# Side-chain preferences along a helix of a GntR family regulator

The surface covered by the binder lies mainly along one helix of the target, a GntR family transcriptional regulator from Anaerotruncus. Exposed leucines run along this helix, interspersed with arginines and a glutamate, and an aspartate follows in the adjoining loop. The binder is a 63-residue miniprotein that meets this surface with its N-terminal loop, its first and third helices and its arginine-rich tail.

Target sequence: MAEATIKSRVYNAVWNDIIDGAYDWNYVFNEKSLVEKYGVSKSPVRDALLELCKDNVLRSIPRYGYEIVRIPEKQLREMIDMRVLIETASLRQCFSSLGHAEFDTLREYNLRSRLLLLDKSSTARDLWDDNMQFHRRLYSFSNNEFGMTILDRCMQMQTMAYVQLYRFTQDTHKIMTSTSHERIEQLIVDGDCEGAIRALQNDIRSIRAAQNAKEEGFDCVPWS

Starting binder sequence: MKIRFTAEDLKILARLVRRYGYDDSRDYRFLLSTANSSDPRPEDRERAVKIARRAILRRRRRR

Here is the predicted structure of the unmutated complex.
Amino acid sequence: MAEATIKSRVYNAVWNDIIDGAYDWNYVFNEKSLVEKYGVSKSPVRDALLELCKDNVLRSIPRYGYEIVRIPEKQLREMIDMRVLIETASLRQCFSSLGHAEFDTLREYNLRSRLLLLDKSSTARDLWDDNMQFHRRLYSFSNNEFGMTILDRCMQMQTMAYVQLYRFTQDTHKIMTSTSHERIEQLIVDGDCEGAIRALQNDIRSIRAAQNAKEEGFDCVPWS
Amino acid sequence: MKIRFTAEDLKILARLVRRYGYDDSRDYRFLLSTANSSDPRPEDRERAVKIARRAILRRRRRR
């Protein structure tokens, strides 16, 4: 990972606190409180806040500070739809060039996911981040750097929307897709492009299915 | 039902542990020995998985 700047550390600290529920929805950030909280100078704090606004995490309230952006459920659906479009196009574009190095990478990610599932200390956030990392790694095989920035933005906003609607709970196994990710992996290894595309689509959309299952009272994650 | 790890999976886990620079040489040697066995015993597989889990997941908490 590239060396972090003071601005980047402030950005990430604020982001993680928001996602982990350290602030309620009507909390207002200001430069002074963040300077005191993180023990850093005013300039990197201001720059981090401006960048959080640019990324639609915060919104400036003139003369008051910065509020957390509320993301409507419709925008969550739109972000999921966008992910389906760009992730499946990415996989289709690079499919014929995937080889043993990519297969080994996918195996490694999926084994790490299994270890997280076994680890009793794994949090809902850990499982969520692991899911997103699988998709980012798969997307990276197409070497589309611009597309990766779009995917990262979609995932950031999807994370914001999810936390605002559901919060991370112990019942995050419904959003875990380790069996689904391993099926995607197997289809790729078998050379079944259209099968892998369909499995990838279903996986990305499963966040909606997990929501529906929660609303209907399903709490099980299949084990084999 | 249990989450399972095959002998091939153990080889991959050992490679990951090496890449992360895990430096408990006794634990690493046990993992590597078990991963290279053609038919490791279930209890040895379970211990190997525990070693890999400790080494790999410890690094996940970095920011």

In the starting complex, the binder's Ile3 and Phe5 lie against the target's Arg114 and neighbouring leucines. The first helix covers target residues Arg107, Glu108 and Leu111, while the third covers Arg112, Leu115, Leu116 and Asp119. Each step below makes one or two substitutions in the working design, the best sequence up to that point, and is judged against it. All structures and outcomes come from a structural model and, however plausible, remain untested predictions.

## The first helix and the N-terminal loop

Step 1 puts serine in place of Glu8 and valine in place of Ile12, and the result is a better predicted binder. Both residues belong to the binder's first helix. Position 8 has no lasting contact with the target in either form. Valine, one carbon smaller than isoleucine, still rests against the target's Arg107, Glu108 and Leu111, and the binder's Tyr20 gains a hydrogen bond to target Arg112. The smaller side chain may let the helix settle more comfortably, but the effects of the two substitutions cannot be separated. Both enter the working design.

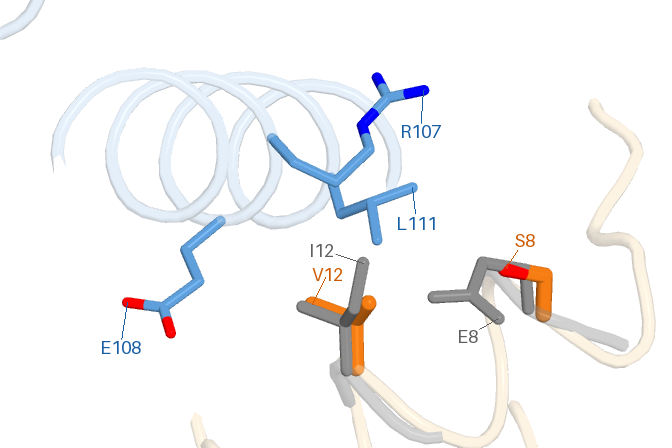
Valine in place of Ile12 and serine in place of Glu8, shown with target Arg107, Glu108 and Leu111, with old side chains in gray, new ones in orange and target residues in blue. Here and below, any dashes link polar atoms that lie close in one sampled model; only those that persist from model to model count as bonds in the text.

In step 2, with methionine in place of Phe5, predicted affinity decreases sharply. From the binder's N-terminal loop, the phenyl ring reaches the target's Leu111, Arg114, Leu115 and Leu118. Methionine keeps Leu111 and Arg114 but loses the other leucines. Although it is also hydrophobic, its narrow, flexible chain probably cannot cover this patch as a broad ring does. Phe5 is retained.

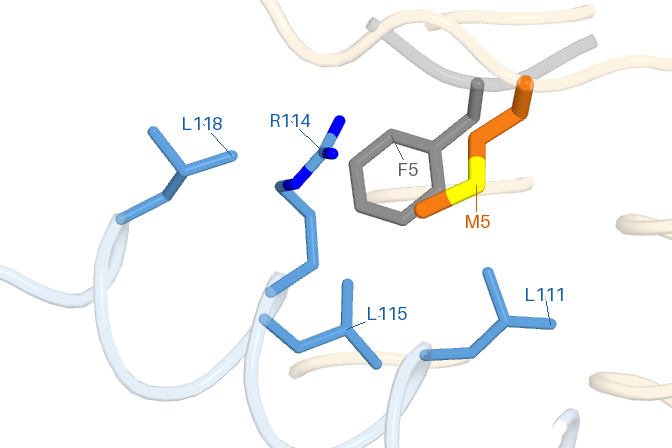
Methionine in place of Phe5, with target Leu111, Arg114, Leu115 and Leu118.

Step 3 tries histidine in place of Phe5, which is predicted to impair binding severely. The model no longer places the binder reliably, so there are no new contacts to compare. Histidine offers a flat ring, but a smaller and more polar one, whose nitrogens would find no hydrogen-bond partners among leucine side chains. Ring shape alone seems insufficient, and the substitution is discarded.

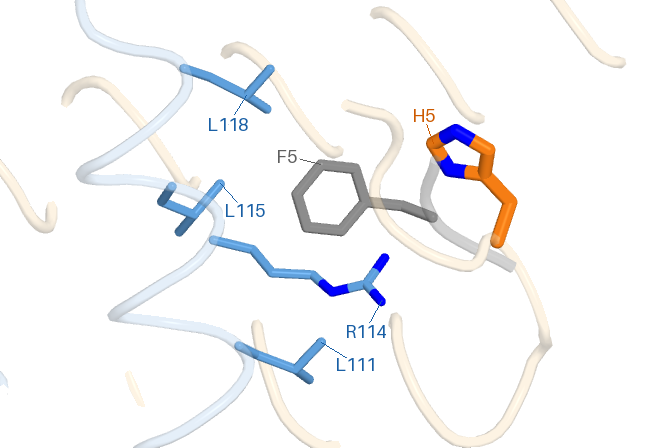
Histidine in place of Phe5, with target Leu111, Arg114, Leu115 and Leu118.

## The periphery and the tail

Asparagine in place of Asp39 and lysine in place of Arg45, made together in step 4, leave predicted affinity essentially unchanged. Position 39 is in a binder loop and position 45 in the third helix, and neither engages the target steadily before or after. Conservative changes away from the interface would be expected to matter little. Neither is carried forward.

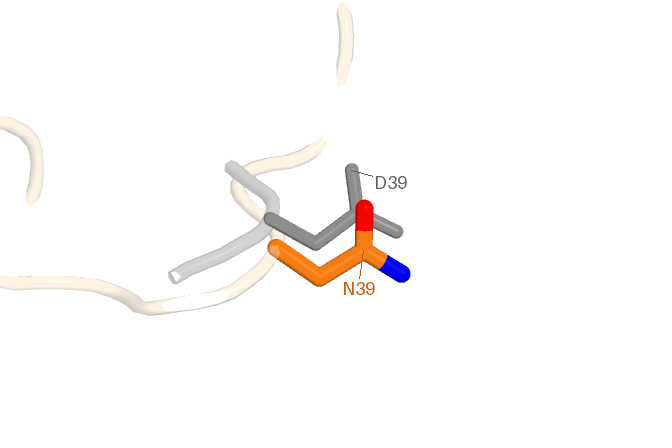
Asparagine in place of Asp39, with no target residue near enough to be drawn.

With methionine in place of Arg59, step 5 yields a much poorer predicted binder. This arginine, at the start of the binder's tail, only grazes the target's Ser121 and Asp126, yet the variant has no dependable docked position. Losing a positive charge near Asp126 may contribute, but such light contacts do not explain so large an effect. Arg59 stays.

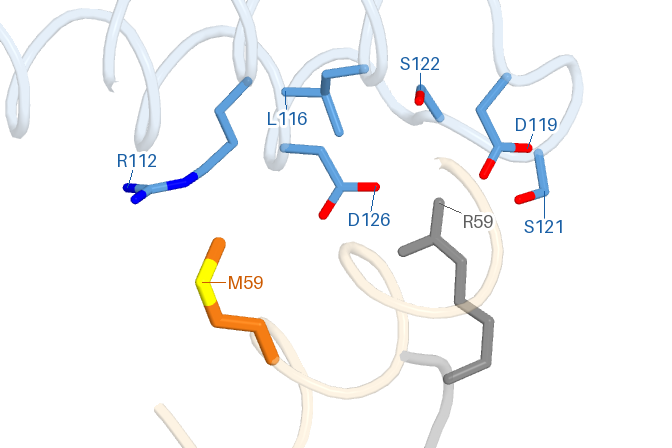
Methionine in place of Arg59, laid onto the earlier design's pose, with target Arg112, Leu116, Asp119, Ser121, Ser122 and Asp126.

## The leucine patch and its rim

Step 6 places arginine at Ile3, and predicted affinity holds about level. In the working design, this loop isoleucine lies against the target's Arg114 and Leu118. Arginine keeps the Arg114 contact, gives up Leu118 and forms a salt bridge with target Glu182. The binder's Arg61 also gains a hydrogen bond to target Ser121 and a salt bridge to Asp126. These polar gains may merely offset the lost hydrophobic contact, since exposed salt bridges compete with water and often add little. Ile3 is kept.

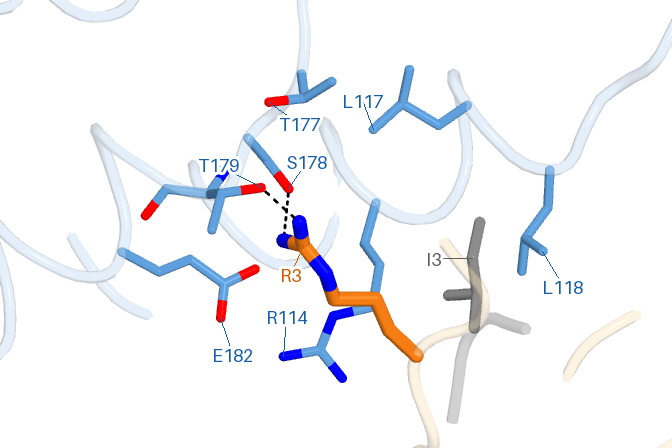
Arginine in place of Ile3, with target residues including Arg114, Leu117, Leu118 and Glu182.

Step 7 combines glutamate in place of Val12 with aspartate in place of Leu57. The pair is predicted to impair binding greatly, and the binder's placement becomes uncertain. Val12 had been touching the target's Arg107, Glu108 and Leu111, and Leu57, on the third helix, its Leu115, Leu116 and Asp119. Each substitution thus brings a carboxylate to a site with both leucine and an acidic residue, where loss of hydration and charge repulsion are plausible costs. Either or both could be responsible, and neither is kept.

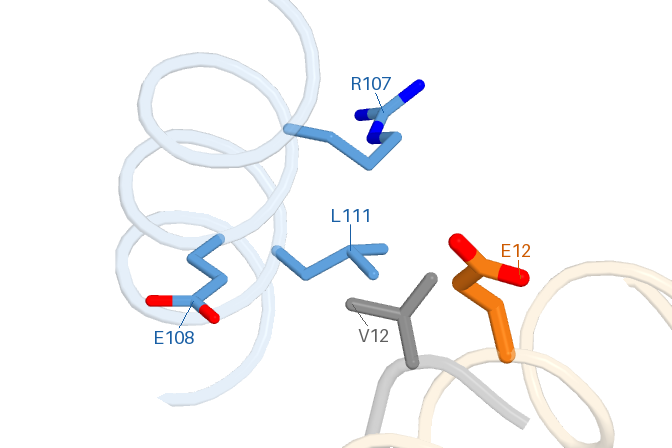
Glutamate in place of Val12, with target Arg107, Glu108 and Leu111.

Tyrosine in place of Phe5, in step 8, gives a poorer predicted binder, though the decline is smaller than with methionine or histidine. Tyrosine holds on to the target's Leu111 and Arg114 but loses Leu115 and Leu118. Its hydroxyl may be hard to accommodate among the leucines, displacing the ring. Methionine loses the same contacts and fares worse, so the six-membered ring itself probably has value. The three variants together suggest that this site favors a large, wholly nonpolar ring, and Phe5 remains.

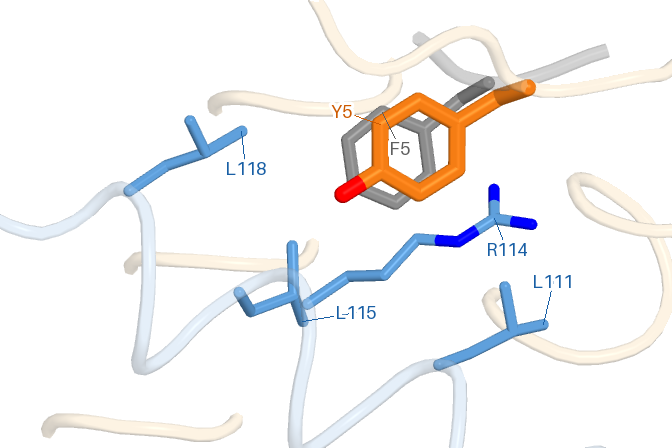
Tyrosine in place of Phe5, with target Leu111, Arg114, Leu115 and Leu118.

In step 9, threonine takes the place of Arg4 and predicted affinity increases. This loop residue hydrogen-bonds to the target's Arg114 through its backbone, and the bond persists with threonine. In the binder's tail, Arg61 gains a salt bridge to target Asp119, while Arg60 comes near the like-charged target Arg112. The contacts offer no single explanation. Threonine removes a positive charge from the neighbourhood of Arg114, and its branched side chain may steady an extended backbone between Ile3 and Phe5. Thr4 joins the working design.

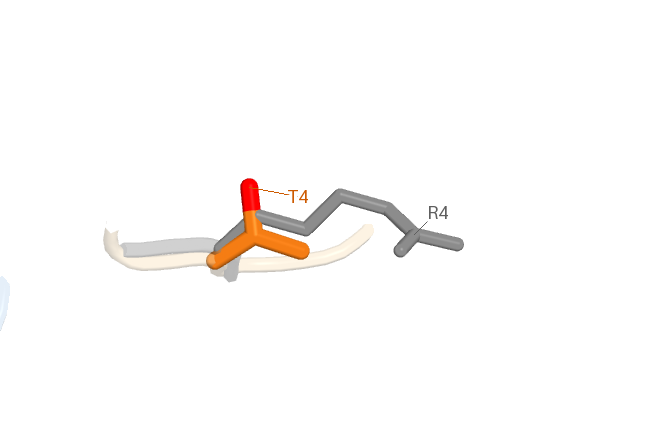
Threonine in place of Arg4, with no target residue close enough to appear.

## The third helix beside Asp119

Lysine in place of Arg53, in step 10, makes no appreciable difference to predicted binding. In the working design, this third-helix arginine leans on the target's Asp119. Lysine does the same and also touches Leu115. Both side chains are long, flexible and positively charged, which plausibly suits a spot where a leucine borders an aspartate. The working design keeps arginine.

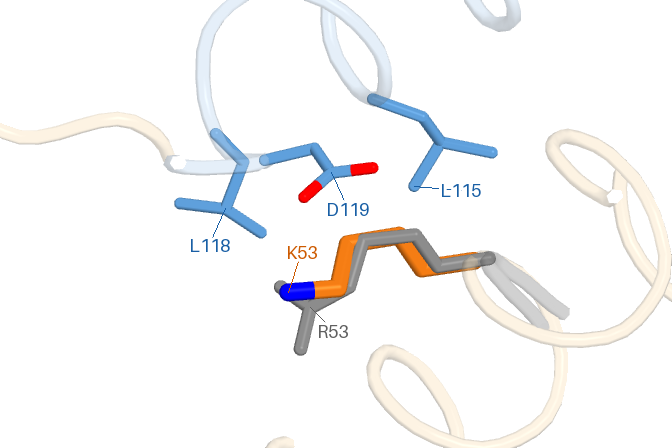
Lysine in place of Arg53, with target Leu115, Leu118 and Asp119.

Step 11 introduces leucine in place of Ile3 and tyrosine in place of Arg53, and predicted affinity decreases steeply. Leucine maintains isoleucine's contacts with the target's Arg114 and Leu118 but loses Leu117. Tyrosine stays against Asp119 and forms a hydrogen bond to it, and the binder's Phe5 recovers a contact with Leu118 that had lapsed in the working design. These gains evidently do not make up for what is lost, though this step alone cannot assign the cost to either substitution. The pair is set aside.

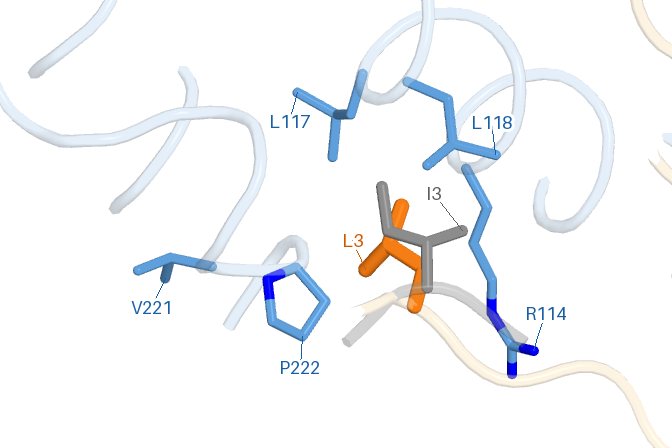
Leucine in place of Ile3, with target Arg114, Leu117, Leu118, Val221 and Pro222.

Step 12 tests tyrosine in place of Arg53 by itself. It is predicted to impair binding, less severely than the pair. The hydrogen bond to target Asp119 and the contact between Phe5 and Leu118 appear again, but the binder's Leu57 loses touch with Asp119. Since lysine is tolerated and tyrosine is not, a flexible positive side chain seems to serve better here than a rigid neutral one, even one that makes a hydrogen bond. The comparison also suggests that Leu3 adds to the cost when Tyr53 is present. Arg53 is retained.

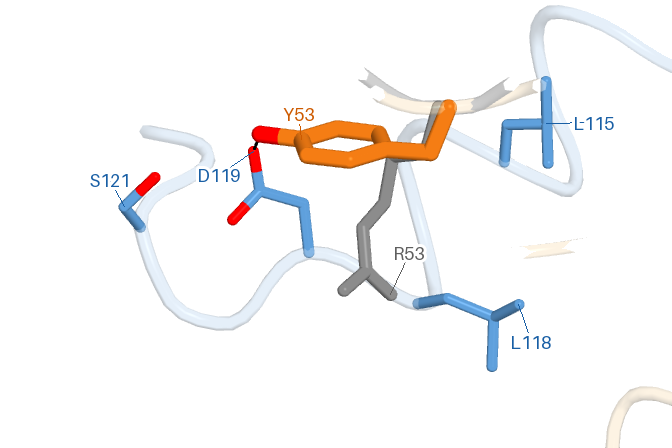
Tyrosine in place of Arg53, with target Leu115, Leu118, Asp119 and Ser121.

## The contact with Glu108

Methionine in place of Leu16, in step 13, is predicted to improve binding. Both side chains extend from the binder's first helix to the target's Glu108, so the gain is not explained by any new partner. An unbranched, flexible chain may fit along the glutamate more easily than a forked one. The contrast with position 5 is instructive, because methionine appears to suit this polar margin but not the broad leucine patch. Met16 is carried forward.

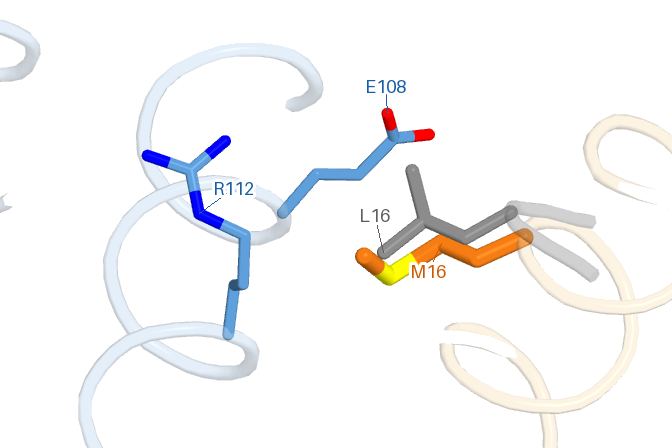
Methionine in place of Leu16, with target Glu108 and Arg112.

## The outer positions of the third helix

Step 14 puts glutamate in place of Arg54, with predicted affinity remaining much the same. Neither residue makes a sustained contact with the target. Although position 54 directly follows Arg53, one residue's advance turns a helical side chain by about 100 degrees, which probably explains why even a charge reversal is tolerated. The substitution is not adopted.

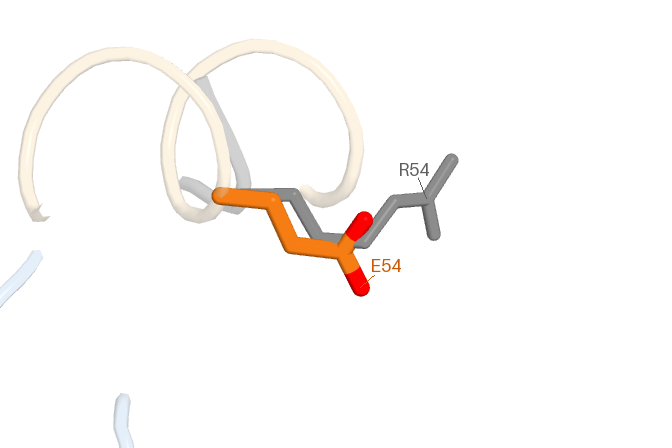
Glutamate in place of Arg54, with no target residue within drawing range.

Histidine in place of Arg58, in step 15, produces a comparable predicted binder. This position at the end of the third helix has no persistent target contact with either side chain. Its charge appears dispensable, whereas replacing the adjacent Arg59 was costly, so the arginines in this stretch cannot be treated as equivalent. The working design is unchanged.

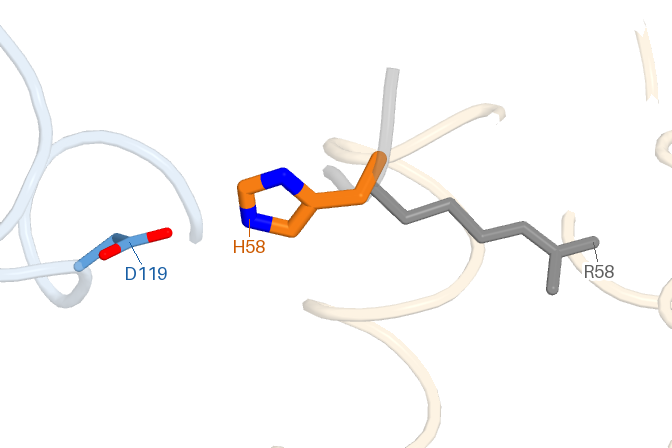
Histidine in place of Arg58, with target Asp119.

## Around Arg114 and the edges of the interface

Step 16 pairs lysine in place of Asp9 with phenylalanine in place of Val49. The variant is a far poorer predicted binder, and the model cannot settle on how it docks. Asp9, on the binder's first helix, had rested against the target's Leu111 and formed a salt bridge with Arg114, so lysine would turn an attraction into a repulsion. Val49, on the third helix, only brushes target Leu115 and Leu118, and a bulky ring there might crowd the interface or the binder's own fold. The two effects are not distinguished, and both substitutions are dropped.

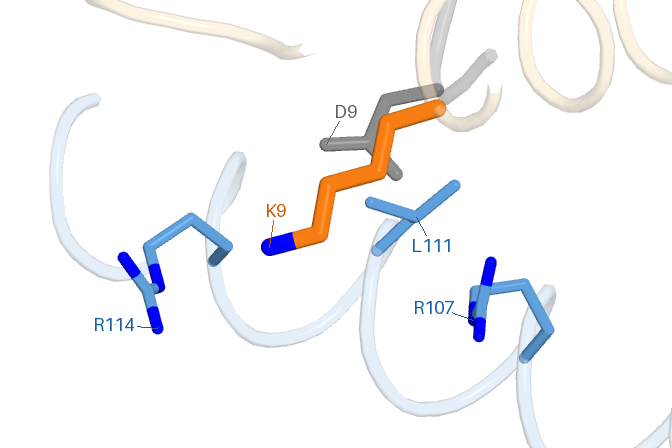
Lysine in place of Asp9, with target Arg107, Leu111 and Arg114.

With phenylalanine in place of Tyr22, step 17 shows no clear change in predicted affinity. This binder loop residue makes no stable contact with the target, with or without its hydroxyl. The binder's Val12 loses its contact with target Glu108, apparently at little cost. Tyr22 stays in place.

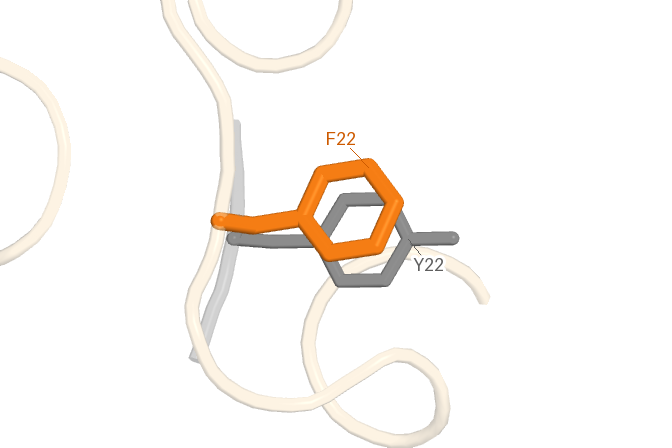
Phenylalanine in place of Tyr22, with no target residue near enough to show.

Step 18 uses leucine in place of Ile3 and glutamine in place of Arg63, a combination that is neutral for predicted binding. Leucine retains the target's Arg114 and Leu117 but loses Leu118, while position 63, the binder's C-terminus, has no steady partner before or after. Leu3 is therefore tolerable in this setting, and its apparent cost alongside Tyr53 may depend on context. Neither substitution is taken up.

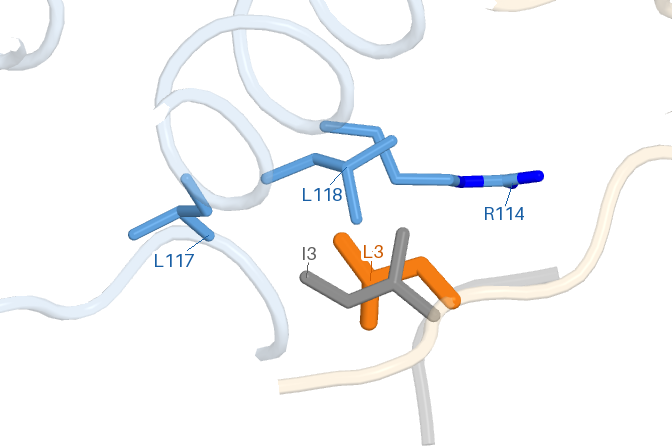
Leucine in place of Ile3, with target Arg114, Leu117 and Leu118.

## What the target favors in a binder

The best design overall is the one reached in step 13. It carries Thr4, Ser8, Val12 and Met16, and it is a much better predicted binder than the starting sequence, with a confidently modelled interface.

Final binder sequence: MKITFTASDLKVLARMVRRYGYDDSRDYRFLLSTANSSDPRPEDRERAVKIARRAILRRRRRR

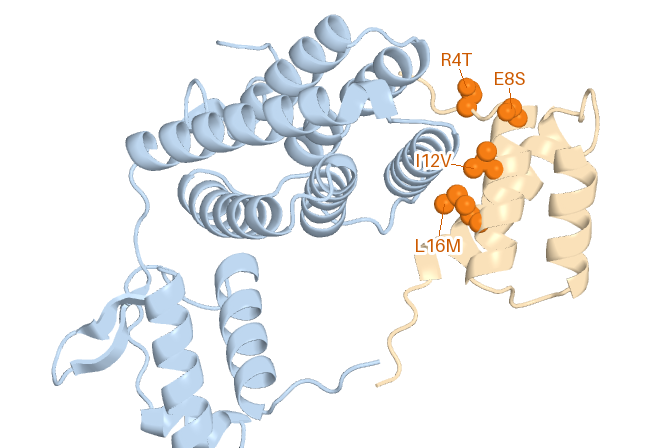
The final complex, with the target in pale blue, the binder in pale orange and the side chains that differ from the start as orange spheres.

The predictions favor a nonpolar cover for the target's row of leucines. Phenylalanine at binder position 5, against Leu111, Arg114 and Leu115, is preferred to every alternative tried. Around it, Val12 and Leu13 cover Leu111, Ile56 and Leu57 cover Leu115, and Leu57 also reaches Leu116. Leu13 and Ile56 were never varied, so their importance is inferred from contacts alone. Ile3 extends the cover to Leu117 and Leu118, although this edge position is more permissive.

Along the charged border, the favored design pairs Asp9 with the target's Arg114 and Arg19, also never varied, with Glu108. Threonine is preferred to arginine at position 4, where the backbone supplies the hydrogen bond, and methionine to leucine at position 16. Position 53 favors arginine or lysine beside Asp119, and Arg59 is best kept despite its slight contacts.

The predictions argue against methionine or polar rings at position 5, tyrosine at 53 and methionine at 59. They also disfavor acidic residues at 12 and 57 together, and lysine at 9 combined with phenylalanine at 49. The substitutions tried at positions 22, 39, 45, 54, 58 and 63 offer little either way. An added salt bridge or hydrogen bond does not by itself raise predicted affinity, and the favored designs are those that preserve the leucine cover and its flanking charges while refining the residues around them.